# Tuning an antibody interface against a bacterial TOBE domain

The target, a bacterial TOBE domain protein: MKLSARNILAGKVTAVETGNVTTHVKIDIGGTVVTASITNEAAADLALKVGDEACAIIKASDVIVGKN

The starting antibody Fv: VH: QVQLVESGGGVVRPGRSLRLSCAASGFTFSNYAMNWVRQAPGKGLEWVAYINYDGSNKYYRDSVKGRFTISRDDSKNTLYLQMNSLRTEDTAVYYCARDLLEILDPDFDLIGMGVWGLGTTVTVSS VL: DIVMTQSPLSLSVTPGEPASISCRSSQSLQEPGSVALLDWYLQKPGHSPQLLIYLVSLRYSGVPDRFSGSGSGTEYTLKISRVEAEDVGVYYCMQSYEVPPTFGQGTKLEIK

Predicted starting complex, target first:
Amino acid sequence: MKLSARNILAGKVTAVETGNVTTHVKIDIGGTVVTASITNEAAADLALKVGDEACAIIKASDVIVGKN
Amino acid sequence: QVQLVESGGGVVRPGRSLRLSCAASGFTFSNYAMNWVRQAPGKGLEWVAYINYDGSNKYYRDSVKGRFTISRDDSKNTLYLQMNSLRTEDTAVYYCARDLLEILDPDFDLIGMGVWGLGTTVTVSS
Amino acid sequence: DIVMTQSPLSLSVTPGEPASISCRSSQSLQEPGSVALLDWYLQKPGHSPQLLIYLVSLRYSGVPDRFSGSGSGTEYTLKISRVEAEDVGVYYCMQSYEVPPTFGQGTKLEIK
Repeated sequence: MKLSARNILAGKVTAVETGNVTTHVKIDIGGTVVTASITNEAAADLALKVGDEACAIIKASDVIVGKN
Repeated sequence: QVQLVESGGGVVRPGRSLRLSCAASGFTFSNYAMNWVRQAPGKGLEWVAYINYDGSNKYYRDSVKGRFTISRDDSKNTLYLQMNSLRTEDTAVYYCARDLLEILDPDFDLIGMGVWGLGTTVTVSS
Repeated sequence: DIVMTQSPLSLSVTPGEPASISCRSSQSLQEPGSVALLDWYLQKPGHSPQLLIYLVSLRYSGVPDRFSGSGSGTEYTLKISRVEAEDVGVYYCMQSYEVPPTFGQGTKLEIK
């Protein structure tokens, strides 16, 4: 059985925006920016800061395909 | 301070049972998957079992499947390993380990074990 | 099960010199276009293991930048740019691409 999170996309952190409960993290994955929402606890545990190398980790089943 | 403390190890004869506990503190226990990893004397690391964040899915190495049961009690911030029908080859230091990432996912998604306990020693001998 | 093979199994390094540890897997640890599921751990003498690197190259919090990881497919490398006395211990790679997660056999690093 393989890991279910099949899209692990390397990038750099471009923003860390701490709210009351959650932190919004923006990751540039090669010209496209992905936004994540994680708990303040998780963000502190990872010691995230702008410029850090990071990965956006996305389950295949959460990707929605649209077409004209 | 994020901390894991194992207990319940001991010396037992083959065929007996032990229950290991891992007390968690300093983080939101219910948000993390947990693991047991063991190390036989003078040997390398060996993954034993995994339980996802809400306890809905459990995974085991083949050699312990049917004998060991991983479980969690989120109200007590405690991870457990029930070890039945113990064998001499189960002799090891047992570590509990927390996944690095907060993944609220029913599936197996282990992407690093960032927090480890000090271990508890299990010796199975006649 | 995915077999993880480390080399060398033992390494003796003069302080201040670089060290390199290789890890080879019996099959690919990644989907095409995705980062591989490969970690590095250090177990110092008398201590429990500690995470150094996850997702091939990401340093865990508090790990010095003299540690770096690289690789893809079936071949991975941990490098220490300048070995210090505190780096002694046994280094393990681990894959978590498939169940069961499996460790390499370990590489013992010593100061000569």

Residues are numbered sequentially along each chain, without a standard antibody scheme. All structures and binding effects here were computed, and none was measured experimentally.

The site had three main parts. The target's N-terminal segment, Met1 to Ala5, lay against CDR-L3 and CDR-H3. A strand surface around target Ile8, Ala10 and Cys55 met CDR-L1 and CDR-L2, while CDR-H3 reached its Ile57 and Lys59. A target helix carrying Glu41, Asp45 and Leu46 faced the heavy chain.

## CDR-H3 and the hydrophobic contacts

The starting design served as the current lead when heavy-chain L100T was combined with light-chain V35Y, and the pair was predicted to be strongly deleterious. Leu100 had rested against target Leu46. Valine at 35 had contacted target Ile8 and Ala10 while pairing its backbone with Ile8. The mutant could not be placed reliably on the target, so reduced hydrophobicity at one site and added bulk at the other were only possible causes.

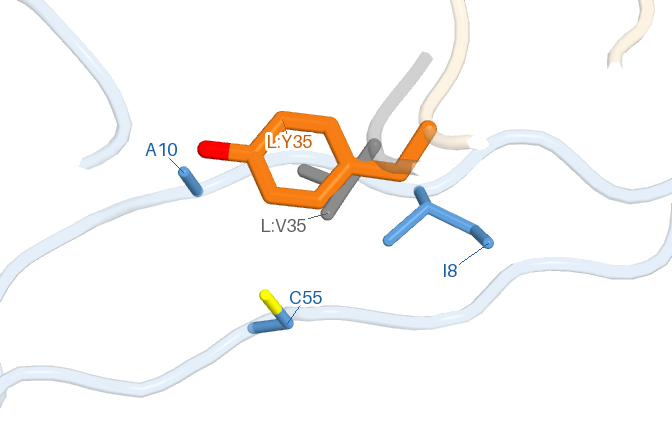
Light-chain V35Y with target Ile8, Ala10 and Cys55, showing the old side chain in gray, the new one in orange and target residues in blue. Dashes in these pictures mark polar contacts in a single prediction; some don't hold up in repeat predictions, and the text doesn't count them.

Heavy-chain R98F with heavy-chain P106S gave a far poorer predicted binder. Arg98 had formed a salt bridge with target Asp45, whereas Pro106 only grazed target Lys59. Phenylalanine cannot pair with a carboxylate as arginine does, and removing proline can loosen a loop. No trustworthy complex emerged, and the two effects could not be separated.

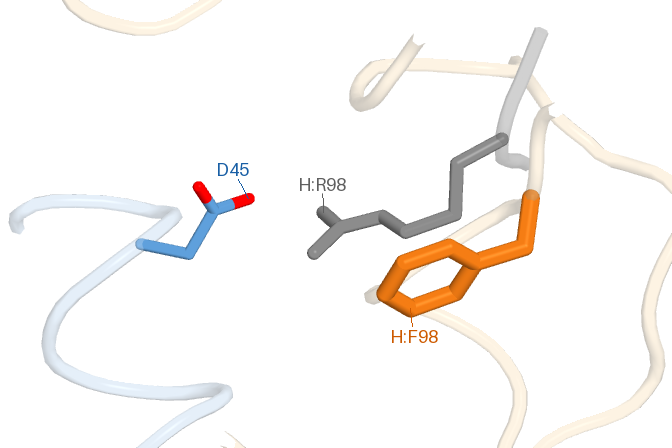
Heavy-chain R98F beside target Asp45.

Heavy-chain L110M was predicted to be neutral. Leucine and methionine each made only glancing contact with target Leu3, so exchanging these similarly sized hydrophobic residues changed little.

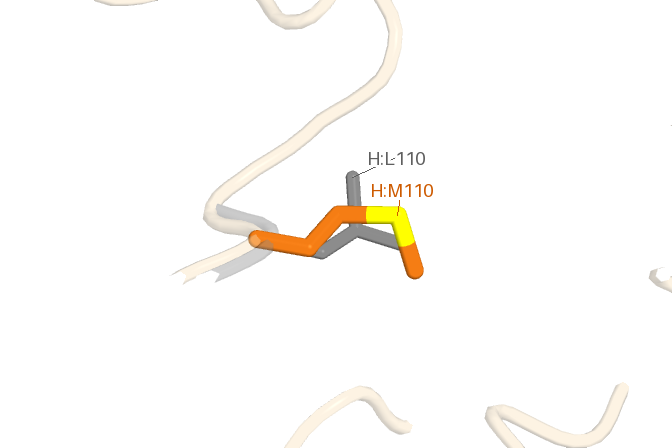
Heavy-chain L110M, with no target residue near enough to draw.

With heavy-chain D109S, predicted binding stayed about the same. Asp109 had packed against target Leu3 and hydrogen-bonded to Ser4 and the backbones of Ser4 and Ala5. Serine merely brushed target Leu3 and Arg6, and light-chain Glu31 stopped packing against Arg6. Burying a carboxylate means stripping away water, a cost that may have offset the value of those hydrogen bonds.

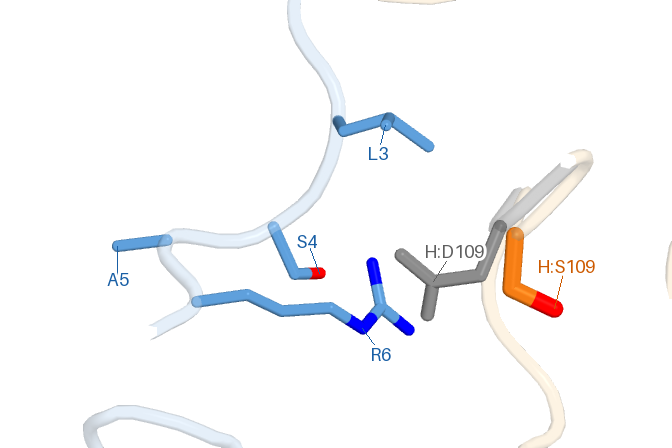
Heavy-chain D109S with target Leu3, Ser4, Ala5 and Arg6.

## The helix edge and the N-terminal segment

Heavy-chain F27T left predicted binding essentially unchanged. Phenylalanine had scarcely reached target Glu41, while threonine hydrogen-bonded to it. Glu41 also gained packing from heavy-chain Tyr32 and a salt bridge from heavy-chain Arg98. These additions brought no evident advantage, perhaps because water competes well for such polar groups.

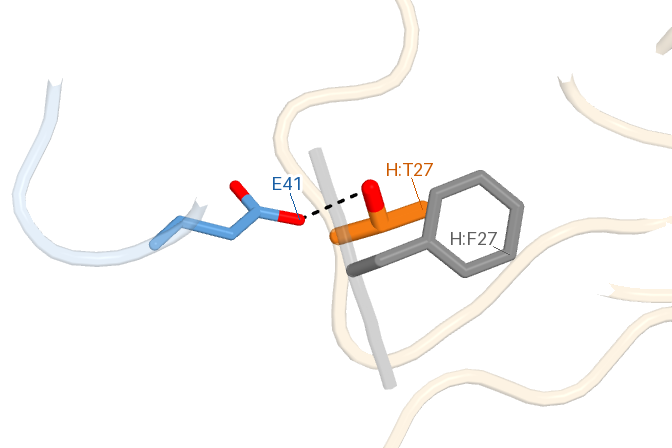
Heavy-chain F27T next to target Glu41.

For light-chain S61N, the prediction was neutral. Both small polar side chains sat at the fringe of target Asp45 and Ala47 without engaging either firmly.

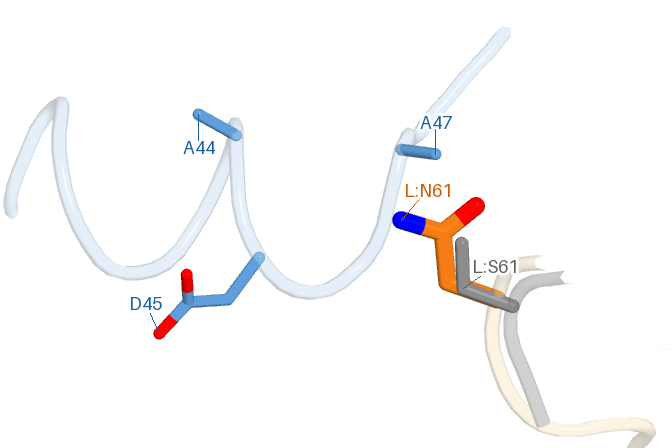
Light-chain S61N with target Ala44, Asp45 and Ala47.

Heavy-chain D107Q together with light-chain E98W was predicted to be neutral. Glutamine gave up the aspartate's salt bridge to target Lys59 and its packing against Ser4, while tryptophan kept contact with target Lys2 and added Met1. Heavy-chain Asp105 and Asp109 gained salt bridges to target Arg6, but Asp109 lost its hydrogen bonds to the target backbone and heavy-chain Tyr59 left Met1. Gains and losses may have cancelled, and the starting design remained the current lead.

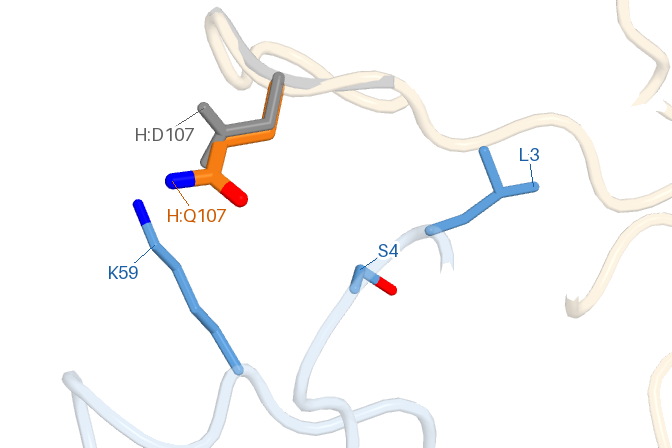
Heavy-chain D107Q with target Leu3, Ser4 and Lys59.

## The light-chain loops and neighbouring CDR-H3

Light-chain G33D and L37V together produced a better predicted binder, which became the current lead. Position 33 stayed at the margin of target Ile8 and Leu9. Leu37 had packed against target Leu3 and Ile8, whereas the shorter valine only skimmed Arg6 and Ile8. Heavy-chain Phe108 now contacted Leu3, and heavy-chain Asp109 lost a hydrogen bond to target Ser4. The smaller residue may have let CDR-H3 settle differently, although this mutant alone could not assign the credit.

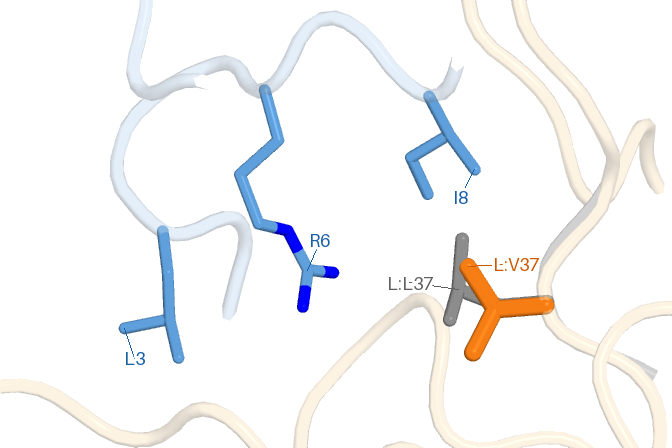
Light-chain L37V with target Leu3, Arg6 and Ile8.

Adding heavy-chain F108V and light-chain V35Y to this lead was predicted to be deleterious. Val108 still touched target Leu3 and gained backbone hydrogen bonds with Ser4. Tyr35 merely reproduced valine's contacts with target Ile8, Ala10 and Cys55. Elsewhere, heavy-chain Ile111 lost target Ile57, and heavy-chain Asp105 approached the like-charged target Asp62. Either the lost aromatic ring at 108 or the extra bulk at 35 could have been responsible.

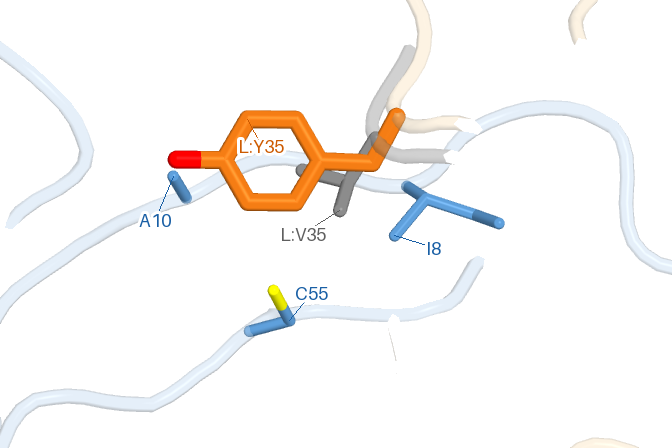
Light-chain V35Y against target Ile8, Ala10 and Cys55.

Heavy-chain G112I was predicted to be beneficial and joined the current lead. Neither residue made steady contact with the target, but the surroundings shifted. Heavy-chain Phe108 moved from target Leu3 to Ser4, and heavy-chain Tyr59 picked up Leu3. Also in the heavy chain, Asp107 lost its salt bridge to target Lys59, Ile111 lost target Ile57, and Asp105 neared target Asp62. These mixed changes did not explain the gain. Replacing flexible glycine with a branched residue may have steadied the loop.

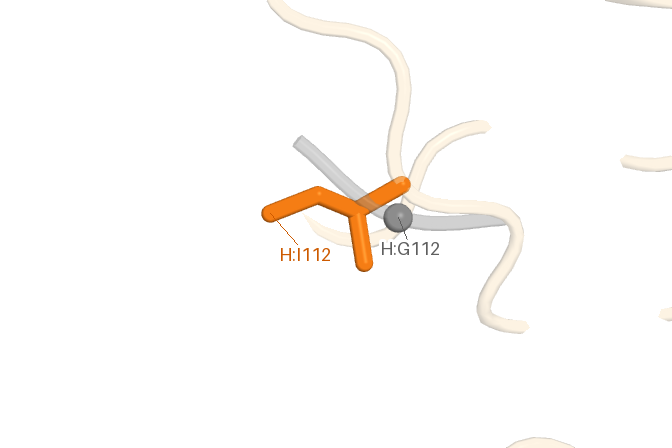
Heavy-chain G112I, with no target residue close enough to show.

The mutant carrying heavy-chain L100Y and light-chain S61F was a poorer predicted binder. Tyrosine kept leucine's contact with target Leu46, and phenylalanine packed against target Ala47, which serine had hardly reached. Heavy-chain Tyr32 gained a hydrogen bond to target Asp45, but heavy-chain Leu101 came away from Leu46. One or both rings may have disturbed the fit of the two leucines against the helix.

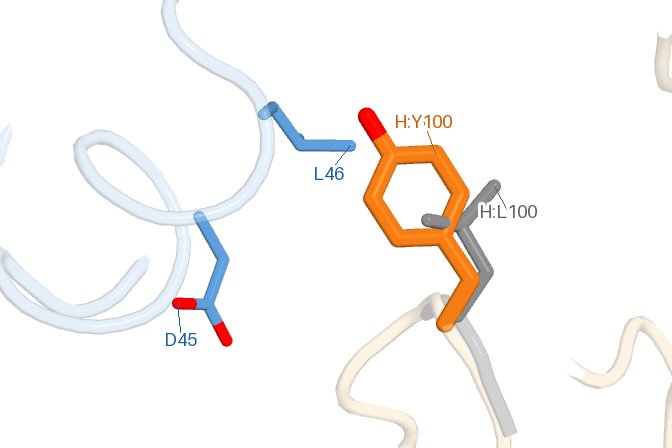
Heavy-chain L100Y with target Asp45 and Leu46.

Light-chain D33G, a return to the original residue, was predicted to be neutral, so the current lead kept Asp33. Both residues only grazed target Ile8 and Leu9. A single reversion helps untangle a double mutation: with the aspartate dispensable here, L37V was the likelier source of the earlier gain.

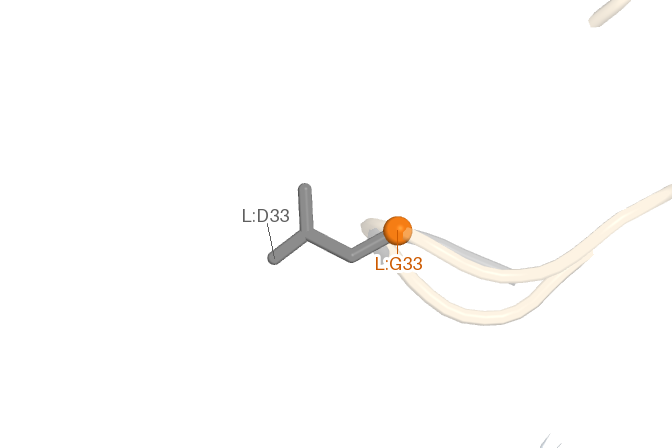
Light-chain D33G, with no target residue within drawing range.

## The strand surface and target Ser4

Light-chain L58F made a poorer predicted binder. Leucine had lain against target Glu53, Ala54 and Cys55. Phenylalanine kept these contacts and reached Ala10, but light-chain Leu55 lost its packing against Cys55. The rigid ring seemed to gain its reach at a neighbour's expense, suggesting that leucine already filled this space well.

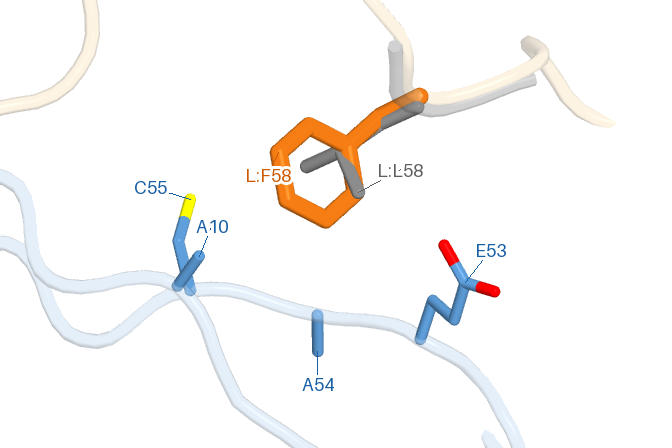
Light-chain L58F with target Ala10, Glu53, Ala54 and Cys55.

Heavy-chain D107Q, this time alone, had no appreciable predicted effect. In the current lead, Asp107 was only loosely associated with target Ser4 and Lys59, so there was no salt bridge to lose. Gln107 hydrogen-bonded to Ser4 through its backbone, an interaction that does not require a glutamine side chain.

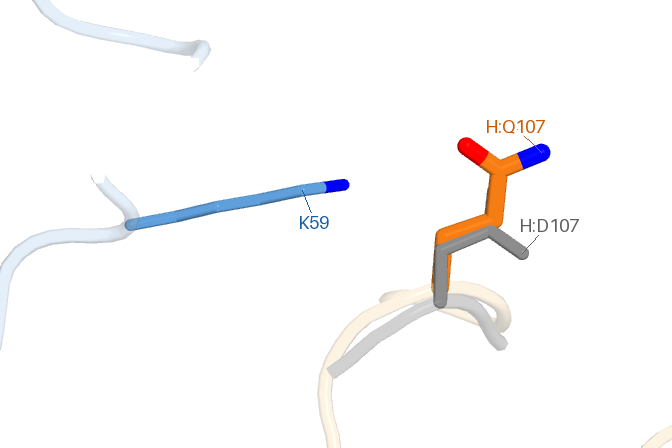
Heavy-chain D107Q near target Lys59.

Combining heavy-chain F108L with light-chain S34T was predicted to be deleterious. Phe108 had spanned target Ser4, Ala5, Ile57 and Lys59, whereas leucine contacted Leu3 and made backbone hydrogen bonds with Ser4. Thr34 lost serine's hydrogen bonds to the target backbone at Arg6 and Ile8, possibly because its methyl group misaligned the hydroxyl. Heavy-chain Asp107 regained its salt bridge to Lys59 without rescuing the mutant. Either mutation could have carried the cost.

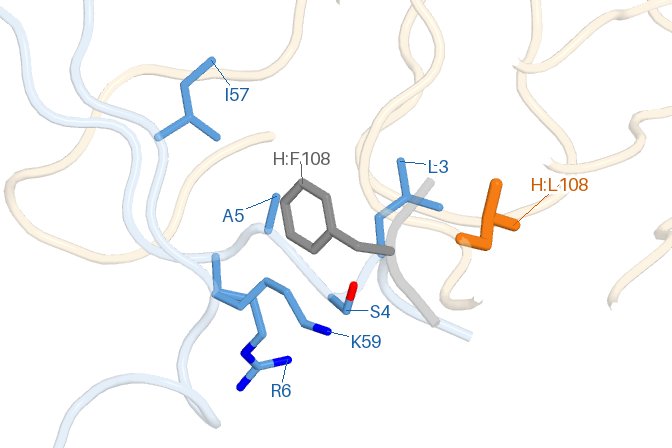
Heavy-chain F108L with target Leu3 to Arg6, Ile57 and Lys59.

## The heavy chain and the target's charged residues

Heavy-chain T28Y was predicted to be deleterious. The backbone hydrogen bond to target Glu41 survived, but threonine's side-chain hydrogen bond gave way to simple packing. Tyrosine also has a hydroxyl, though it probably sat too far from the backbone to serve the same carboxylate.

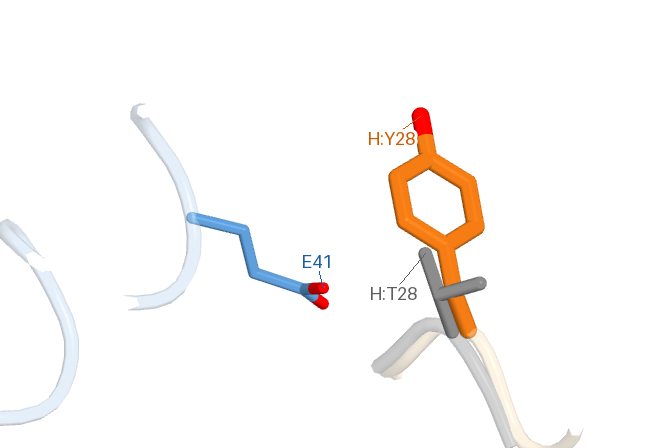
Heavy-chain T28Y beside target Glu41.

Heavy-chain D107N came out neutral in the prediction. Asparagine, like aspartate, made only faint contact with target Ser4 and Lys59. Together with the glutamine results, this suggested that the negative charge at 107 was dispensable.

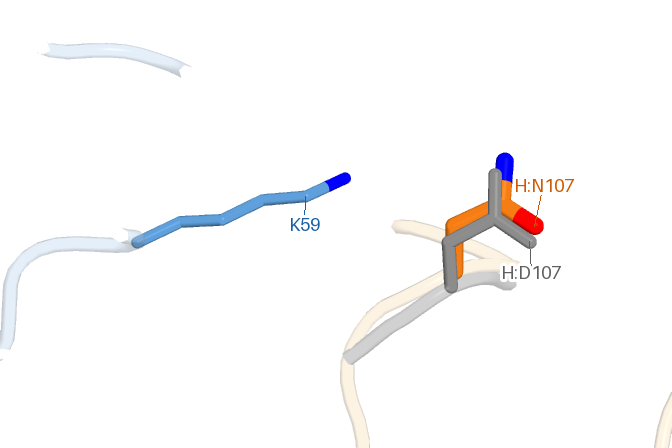
Heavy-chain D107N near target Lys59.

Heavy-chain Y32R yielded a better predicted binder and became the current lead. Tyrosine had hovered near target Glu41, Ala42 and Asp45, while arginine formed a salt bridge with Asp45, alongside the one from heavy-chain Arg98. A long, positively charged side chain plausibly suited this acidic helix face better than a loosely placed ring.

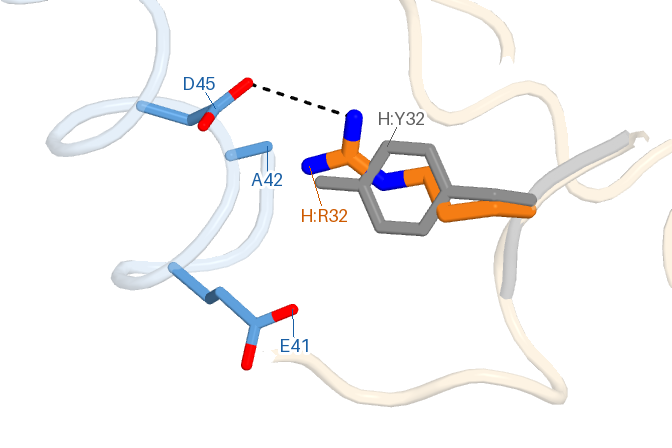
Heavy-chain Y32R with target Glu41, Ala42 and Asp45.

## The interface as a whole

The best design carried light-chain G33D and L37V with heavy-chain G112I and Y32R. It was a far better predicted binder than the start, and its interface was modelled with confidence.

Its sequence: VH: QVQLVESGGGVVRPGRSLRLSCAASGFTFSNRAMNWVRQAPGKGLEWVAYINYDGSNKYYRDSVKGRFTISRDDSKNTLYLQMNSLRTEDTAVYYCARDLLEILDPDFDLIIMGVWGLGTTVTVSS VL: DIVMTQSPLSLSVTPGEPASISCRSSQSLQEPDSVAVLDWYLQKPGHSPQLLIYLVSLRYSGVPDRFSGSGSGTEYTLKISRVEAEDVGVYYCMQSYEVPPTFGQGTKLEIK

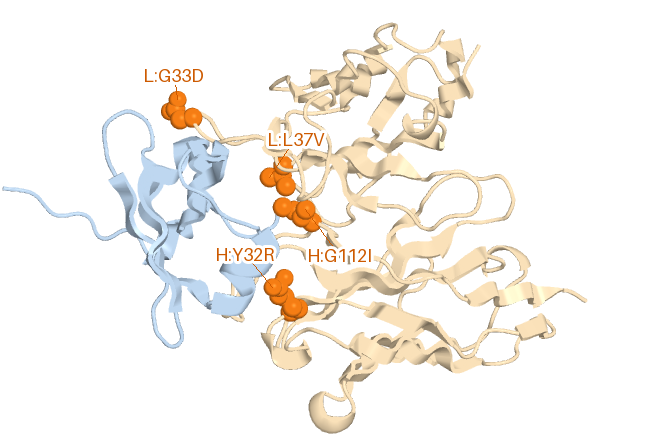
The whole final complex, with the target in pale blue, the binder in pale orange and side chains that differ from the start as orange spheres.

At the target helix, the predictions favored positive charge facing Asp45, supplied by heavy-chain Arg32 and Arg98, and a short hydrogen-bond donor, heavy-chain Thr28, at Glu41. Heavy-chain Leu100 and Leu101 covered target Leu46. On the strand surface, the favored design used moderate aliphatic side chains, light-chain Val35, Leu55 and Leu58, with light-chain Ser34 bonding to the target backbone. Heavy-chain Phe108 spread across target Ser4, Arg6, Ile57 and Lys59, while light-chain Tyr97 and Val99 held the target's N-terminus backbone to backbone. Behind these contacts, the predictions favored isoleucine at heavy-chain 112 and probably the smaller valine at light-chain 37.

The predictions argued against phenylalanine at light-chain 58 and tyrosine at heavy-chain 28. Changes at heavy-chain 98, 100 and 108 and light-chain 34 and 35 also looked risky, although they were tested only in pairs. Acidic side chains at heavy-chain 107 and 109 appeared optional. Overall, matched charge at the helix and well-fitted packing served predicted binding better than extra bulk.